# Reshaping a minibinder on the β-sheet edge of mouse LSm7

The binder covered an exposed strand edge of mouse U6 snRNA-associated Sm-like protein LSm7, along with the hydrophobic side chains and loops on either side. In the starting model, the third strand of this 77-residue minibinder paired with that edge, and its first helix lay against the neighbouring surface. All structures and outcomes here were computed, and no binding was measured.

Target sequence: ADKEKKKKESILDLSKYIDKTIRVKFQGGREASGILKGFDPLLNLVLDGTMEYMRDPDDQYKLTEDTRQLGLVVCRGTSVVLICPQDGMEAIPNPFVQQQDT

Starting binder: SEVMRLIDELVELIMLAMSDRRLRRYYLRRIRRVVRRLRRLADEVVVEDRRDPYGVPVIIIRIRHRGRLAILFIRLN

In silico complex, binder last:
Amino acid sequence: ADKEKKKKESILDLSKYIDKTIRVKFQGGREASGILKGFDPLLNLVLDGTMEYMRDPDDQYKLTEDTRQLGLVVCRGTSVVLICPQDGMEAIPNPFVQQQDT
Amino acid sequence: SEVMRLIDELVELIMLAMSDRRLRRYYLRRIRRVVRRLRRLADEVVVEDRRDPYGVPVIIIRIRHRGRLAILFIRLN
Repeated sequence: ADKEKKKKESILDLSKYIDKTIRVKFQGGREASGILKGFDPLLNLVLDGTMEYMRDPDDQYKLTEDTRQLGLVVCRGTSVVLICPQDGMEAIPNPFVQQQDT
Repeated sequence: SEVMRLIDELVELIMLAMSDRRLRRYYLRRIRRVVRRLRRLADEVVVEDRRDPYGVPVIIIRIRHRGRLAILFIRLN
């Protein structure tokens, strides 16, 4: 029984981020933030309290102030490009203030 | 910061490498150069080569800088 779990490794162990807020960027430029409730070996993610950041219609890489609340969602692991844990670690100021002297 | 700018560049290159198989080798070379620069500037950069349960190669890049962590994934299916 115990021998079998050595064969079920995930691509990355996200256990220490369970119940913490993470920000995720996906293939195609979509970006969301939510509380990580679960993951599987393919990095499919379950996020709760999820907000999607809306993009400028003229510039898909520029986020707007608008968000869409998605609630509880399952994210396809094959679409995940970037994960940033954010609890207590959001150190770089937002560019609505773009890191200039504001 | 320069580290954040390089991470943004990595995300764009990764999206290109995953979507454009004709130029994948070119984008992976560009990614390696950016990672080299990040190794000089960030507090820690770890690159791991893994395979998912279906055997697809996945490159994982973990970047720590000034208390922040970014984890990037390159799936080479």

Each design was built on the parent sequence, meaning the best one so far, and compared with it.

## Design 1: G67→M + F73→W

G67→M + F73→W was predicted to be severely damaging and was discarded. Binder F73 had nestled among target L12, L43, V80 and I83, its backbone hydrogen bonded to target V81, while loop residue G67 had no stable contact. The new binder could not be placed reliably. Tryptophan may have been too bulky, or the loop may have needed glycine's flexibility.

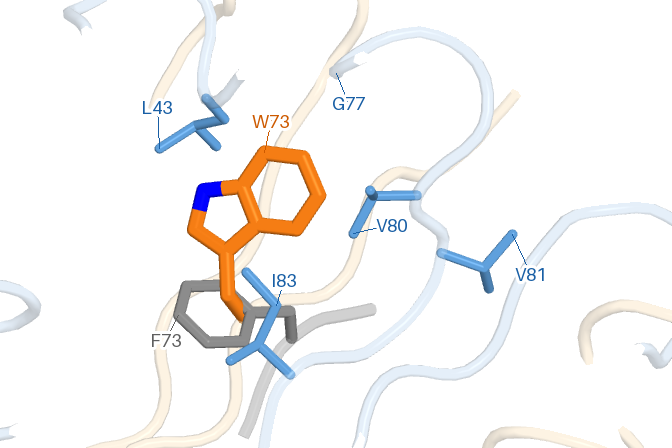
F73→W, with the old binder laid onto the new pose, showing the old side chain in gray, the new in orange and target L43, V80, V81 and I83 in blue. In every panel, a dashed line is a polar contact in that particular model; a bond that most other predictions lack is treated as absent in the text.

## Design 2: M15→E

With M15→E, predicted affinity increased slightly, giving a new parent sequence. The helix methionine had touched target G29 and made a backbone hydrogen bond to target Q27. Glutamate lay against Q27 and bonded to the backbone of target G28, a plausible fit for a carboxylate beside an exposed loop. Binder V11 also reached target V81.

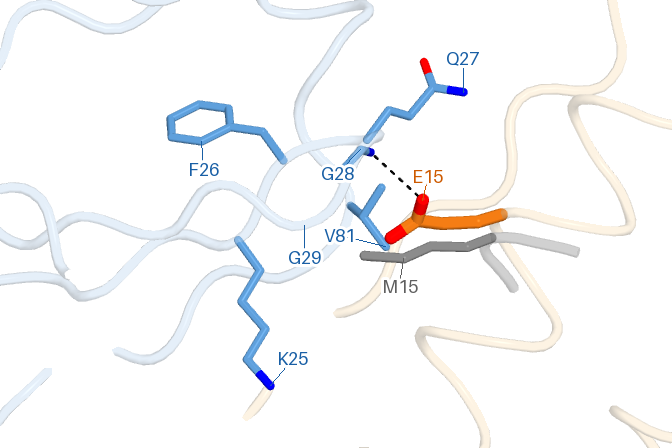
M15→E beside target Q27, G28 and G29.

## Design 3: V11→L + E12→F + L72→W

V11→L + E12→F + L72→W scored below the parent sequence and was dropped. On the helix, position 11 traded target V81 and L82 for K25, and position 12 still had no regular partner. On the third strand, W72 kept leucine's contact with target L82. Binder S1 gained target D101, but binder I14 and E15 lost their packing against target V81 and Q27, so the larger side chains may have displaced the helix.

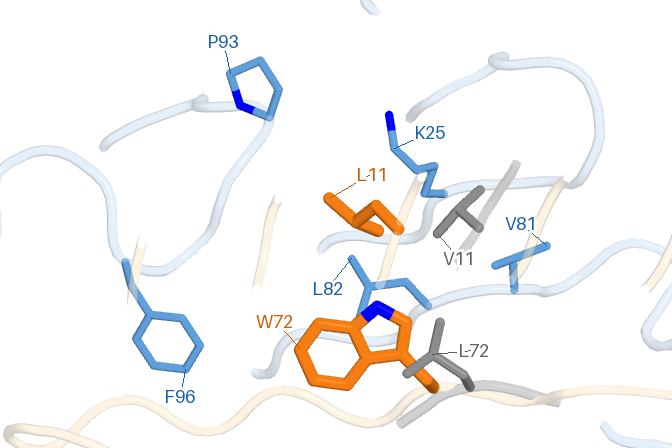
V11→L + L72→W near target K25, V81 and L82.

## Design 4: E12→D + L72→I

After E12→D + L72→I, the modelled interaction got much weaker, and the parent sequence stayed. Neither acid at position 12 engaged the target consistently, and I72 still met target L82. Elsewhere, binder M18, I60 and F73 lost target Q27, I11 and L12 respectively, while binder R50 gained contacts along target K8 to S10. The local contacts did not explain why such conservative replacements cost so much.

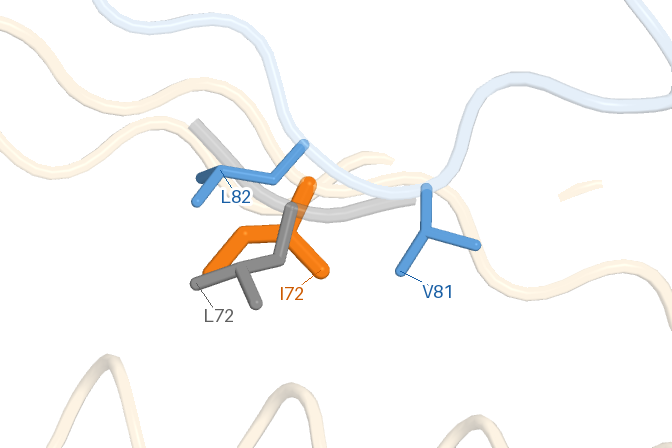
L72→I next to target V81 and L82.

## Design 5: D52→W + V58→L + I71→Y

D52→W + V58→L + I71→Y was predicted to be advantageous, and all three replacements were carried forward. On the pairing strand, Y71 preserved isoleucine's contact with target L12 and its backbone bond to target I83. It also reached target Y17 and P85 and hydrogen bonded to Y17, as a ring with a polar tip can.

On the first strand, W52 covered target L42 and L43, where aspartate had touched I11 and L42. Position 58 lost target I11, but binder V46, E48 and R62 picked it up. This design alone could not assign the credit.

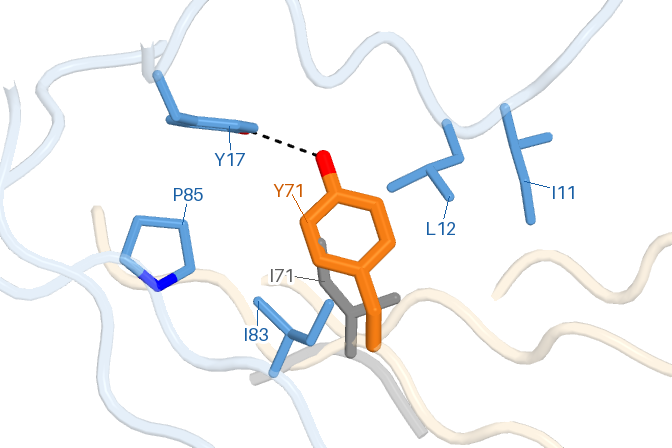
I71→Y among target L12, Y17, I83 and P85.

## Design 6: V46→E + V56→T + L72→A

V46→E + V56→T + L72→A scored about level with the parent sequence and was not adopted. Binder E46 touched target I11 as valine had, and position 56 remained without a steady partner. A72 only grazed target V81 and L82, while binder I7 gained L82 and binder R64 formed a salt bridge with target E90. Either leucine 72 contributed little or the new contacts compensated.

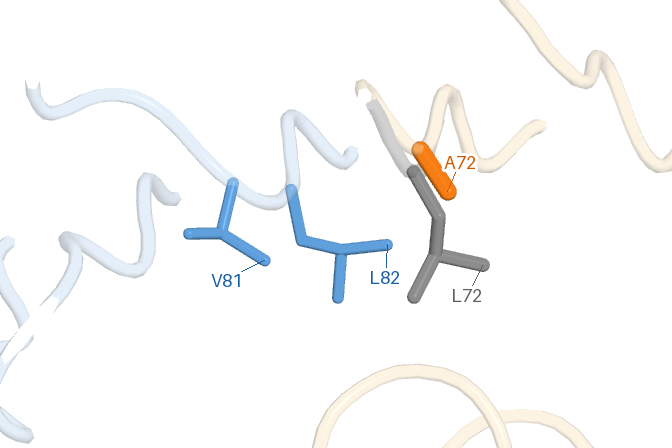
L72→A opposite target V81 and L82.

## Design 7: E15→M + P57→L

E15→M + P57→L scored slightly above the parent sequence and replaced it. The restored methionine gave up the bond to target G28, spread across target K25, Q27 and Y61, and made a backbone hydrogen bond to Q27. Position 57, on the second strand, had no lasting target contact before or after, so any effect there was probably through the binder's own fold, since proline often suits strands poorly.

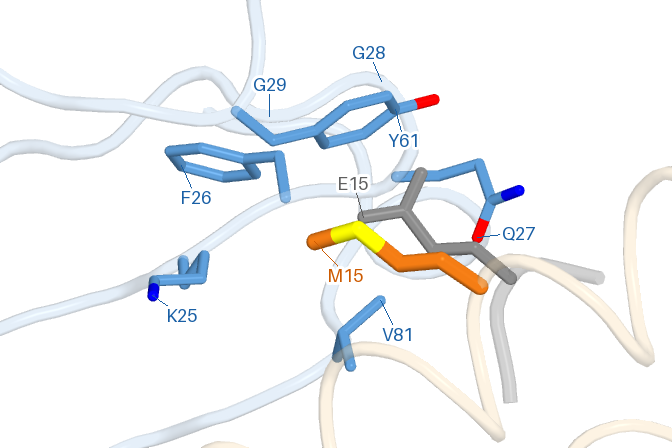
E15→M with target K25, Q27, G28 and Y61.

## Design 8: R50→H + Y71→N

With R50→H + Y71→N, predicted affinity decreased sharply, and neither replacement was kept. Binder R50 had hydrogen bonded to target S10, and Y71 had rested against target L12, Y17, I83 and P85. The model found no dependable arrangement for the new complex. Asparagine is too small and polar to stand in for that ring, a likely cause, although histidine may have contributed.

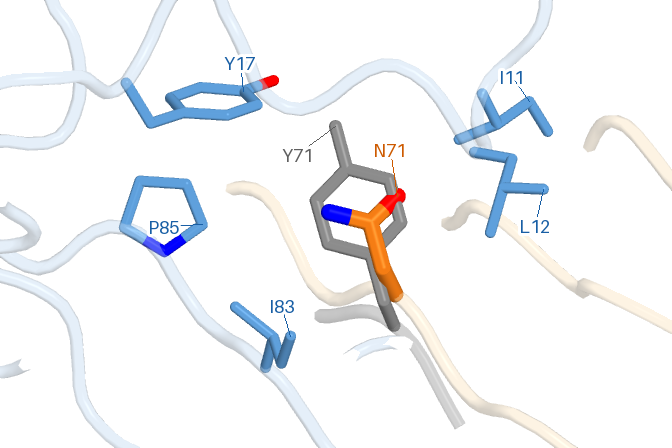
Y71→N near target L12, Y17, I83 and P85.

## Design 9: M15→W + M18→P + A70→L

M15→W + M18→P + A70→L scored far below the parent sequence and was set aside. W15 bonded to the backbone of target F26 and touched target Q27, G29 and V81, while L70 leaned on target L82, which alanine had only brushed. However, position 18 lost target Q27 and binder V11 lost target L82. Proline lacks the backbone NH that a helix uses and may have distorted this one, though it was not tested alone.

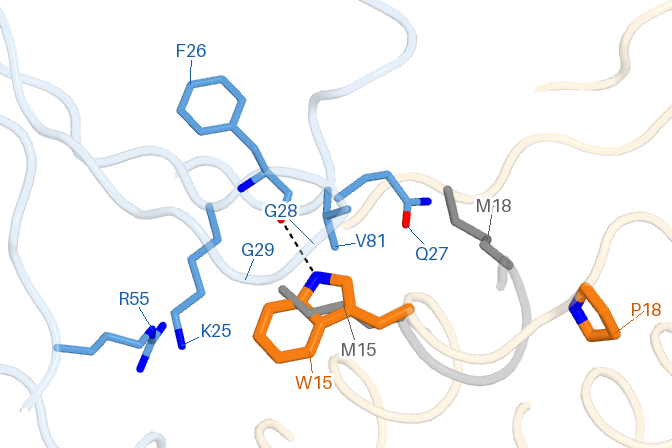
M15→W + M18→P beside target F26, Q27, G29 and V81.

## Design 10: Y71→I

Y71→I alone made the modelled interaction much weaker, so tyrosine stayed. Isoleucine retained the backbone bond to target I83 but lost the packing against target L12, Y17, I83 and P85, along with the hydrogen bond to Y17. Strand pairing apparently could not make up for the missing side chain contacts. This reversal pointed to Y71 as a major source of the gain in design 5, without separating the ring's contribution from the hydroxyl's.

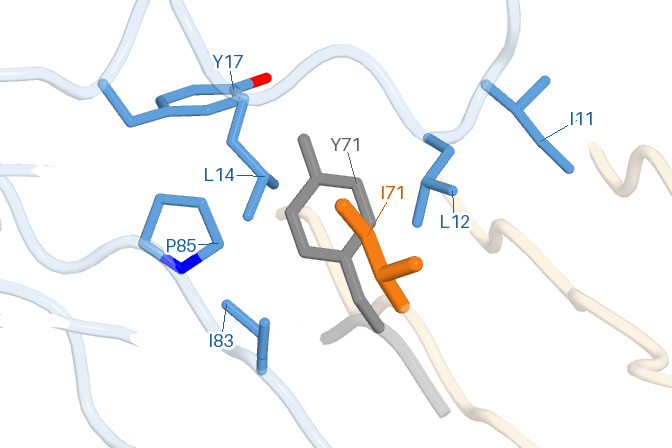
Y71→I with target L12, Y17, I83 and P85.

## Design 11: M15→H + W52→F + L69→M

M15→H + W52→F + L69→M was predicted to be strongly damaging and went no further. H15 hydrogen bonded to target Q27 and G28 but lacked methionine's contacts with target K25 and Y61. F52 held target L42 without L43, and M69 held target P85 without E90 and A91. Binder E48 also let go of target S10 and I11. Together these losses may have outweighed gains such as a salt bridge from binder D8 to target K25.

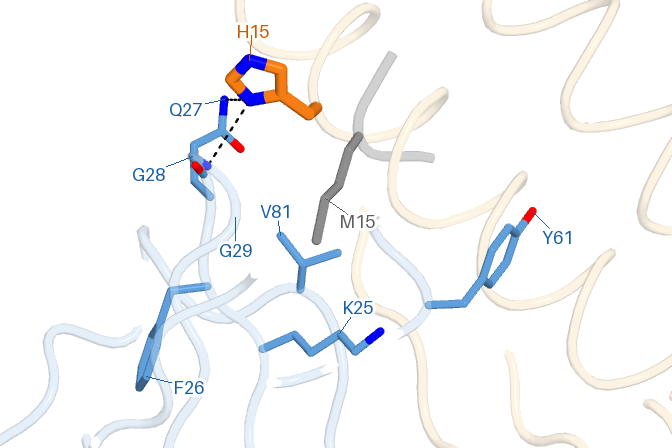
M15→H near target K25, Q27, G28 and Y61.

## Design 12: M15→F + R75→Y

For M15→F + R75→Y, predicted affinity decreased, leaving the parent sequence in place. F15 sat against target Q27 and G28 without methionine's backbone bond or its reach to target K25 and Y61. On the pairing strand, Y75 kept arginine's contacts with target G77 and T78 but lost the bond to the backbone of target V80. Arginine's several donors may suit this exposed backbone better, but either replacement could have been responsible.

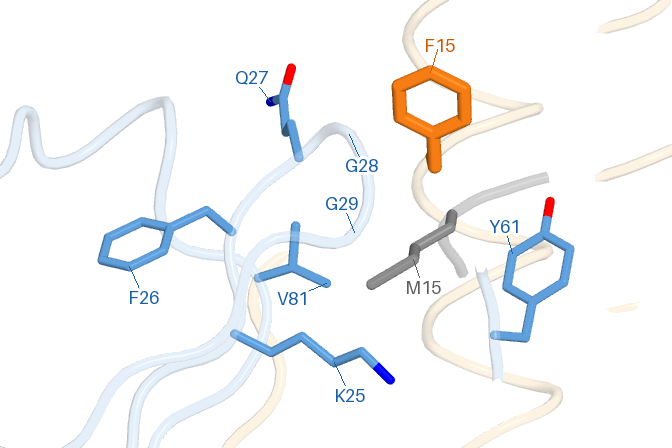
M15→F alongside target K25, Q27, G28 and Y61.

## Design 13: W52→D

W52→D was predicted to be tolerated, with no clear change, and the parent sequence kept tryptophan. Aspartate still touched target L42 but no longer L43. Contacts shifted elsewhere too, as binder D8 paired with target K25 and binder E48 and R50 left target S10. The large ring therefore seemed dispensable here.

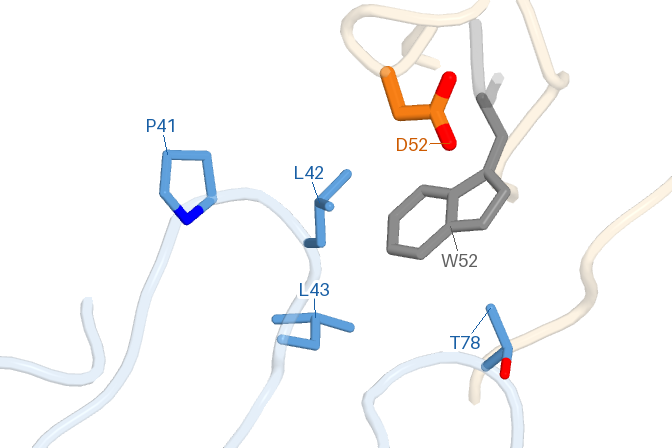
W52→D beside target P41, L42 and L43.

## Design 14: M15→E

M15→E left predicted affinity essentially unchanged and was not retained. Glutamate again touched target Q27 and bonded to the backbone of target G28, apparently an even trade for methionine's broader packing. The small benefit in design 2 thus did not recur in this background, and the slight gain in design 7 may have owed something to P57→L.

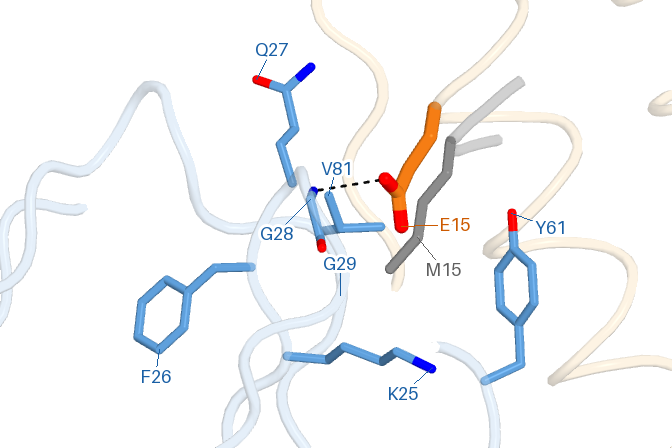
M15→E with target K25, Q27, G28 and Y61.

## Design 15: W52→V

W52→V scored about the same as the parent sequence, which was kept. Valine only skimmed target P41 and L42, where tryptophan had covered L42 and L43. Binder R68 gained a salt bridge with target D101, and binder R50 lost its bond to target S10. As with aspartate, reduced coverage of this patch carried no evident cost.

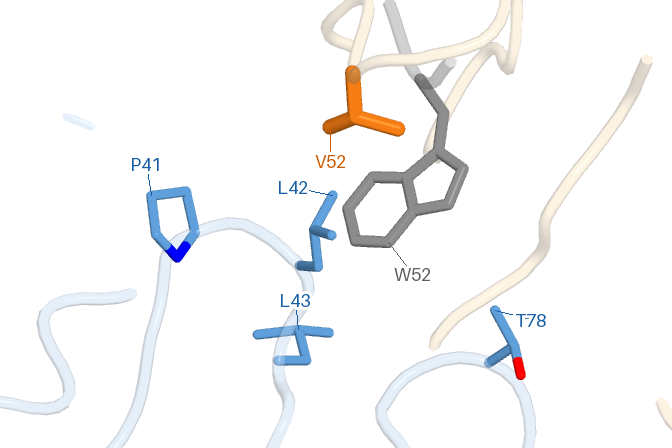
W52→V near target P41, L42 and L43.

## What the predictions favored on LSm7

The best sequence came from design 7 and scored far above the start, with a confidently predicted interface. Its net replacements were D52→W + P57→L + V58→L + I71→Y.

Final binder: SEVMRLIDELVELIMLAMSDRRLRRYYLRRIRRVVRRLRRLADEVVVEDRRWPYGVLLIIIRIRHRGRLAYLFIRLN

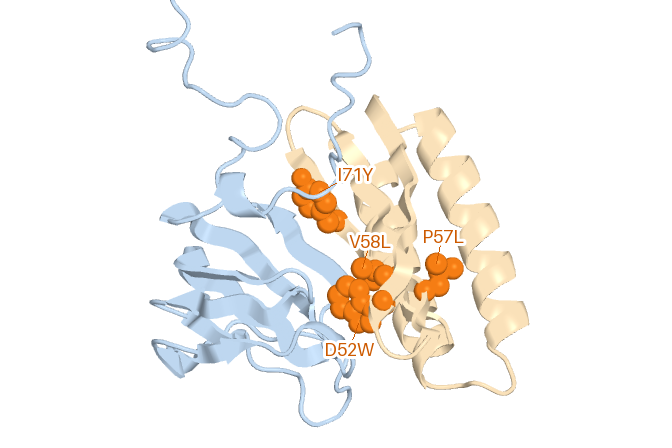
The final complex, with the target in pale blue, the binder in pale orange and side chains that differ from the start as orange spheres.

The predictions favored a binder strand paired with target V81 and I83, with side chains covering the adjacent hydrophobic surface. The clearest preference was for tyrosine at binder position 71, reaching target L12, Y17 and P85. On the same strand, F73 filled the area around target L43 and V80, L69 met target P85, and R75 bonded to exposed target backbone. Keeping these three looked prudent, although each was replaced only in combination.

On the binder's helix, methionine or glutamate at 15 suited the loop around target Q27, with aliphatic V11 and I14 against the target sheet. Binder position 52 accepted tryptophan, aspartate or valine.

The models argued most directly against removing binder Y71. More tentatively, they disfavored proline at 18, tryptophan at 73 and rings at 15. Isoleucine or tryptophan at 72 also appeared in lower-scoring designs, but each came with a replacement of binder E12, so the cause remained unresolved.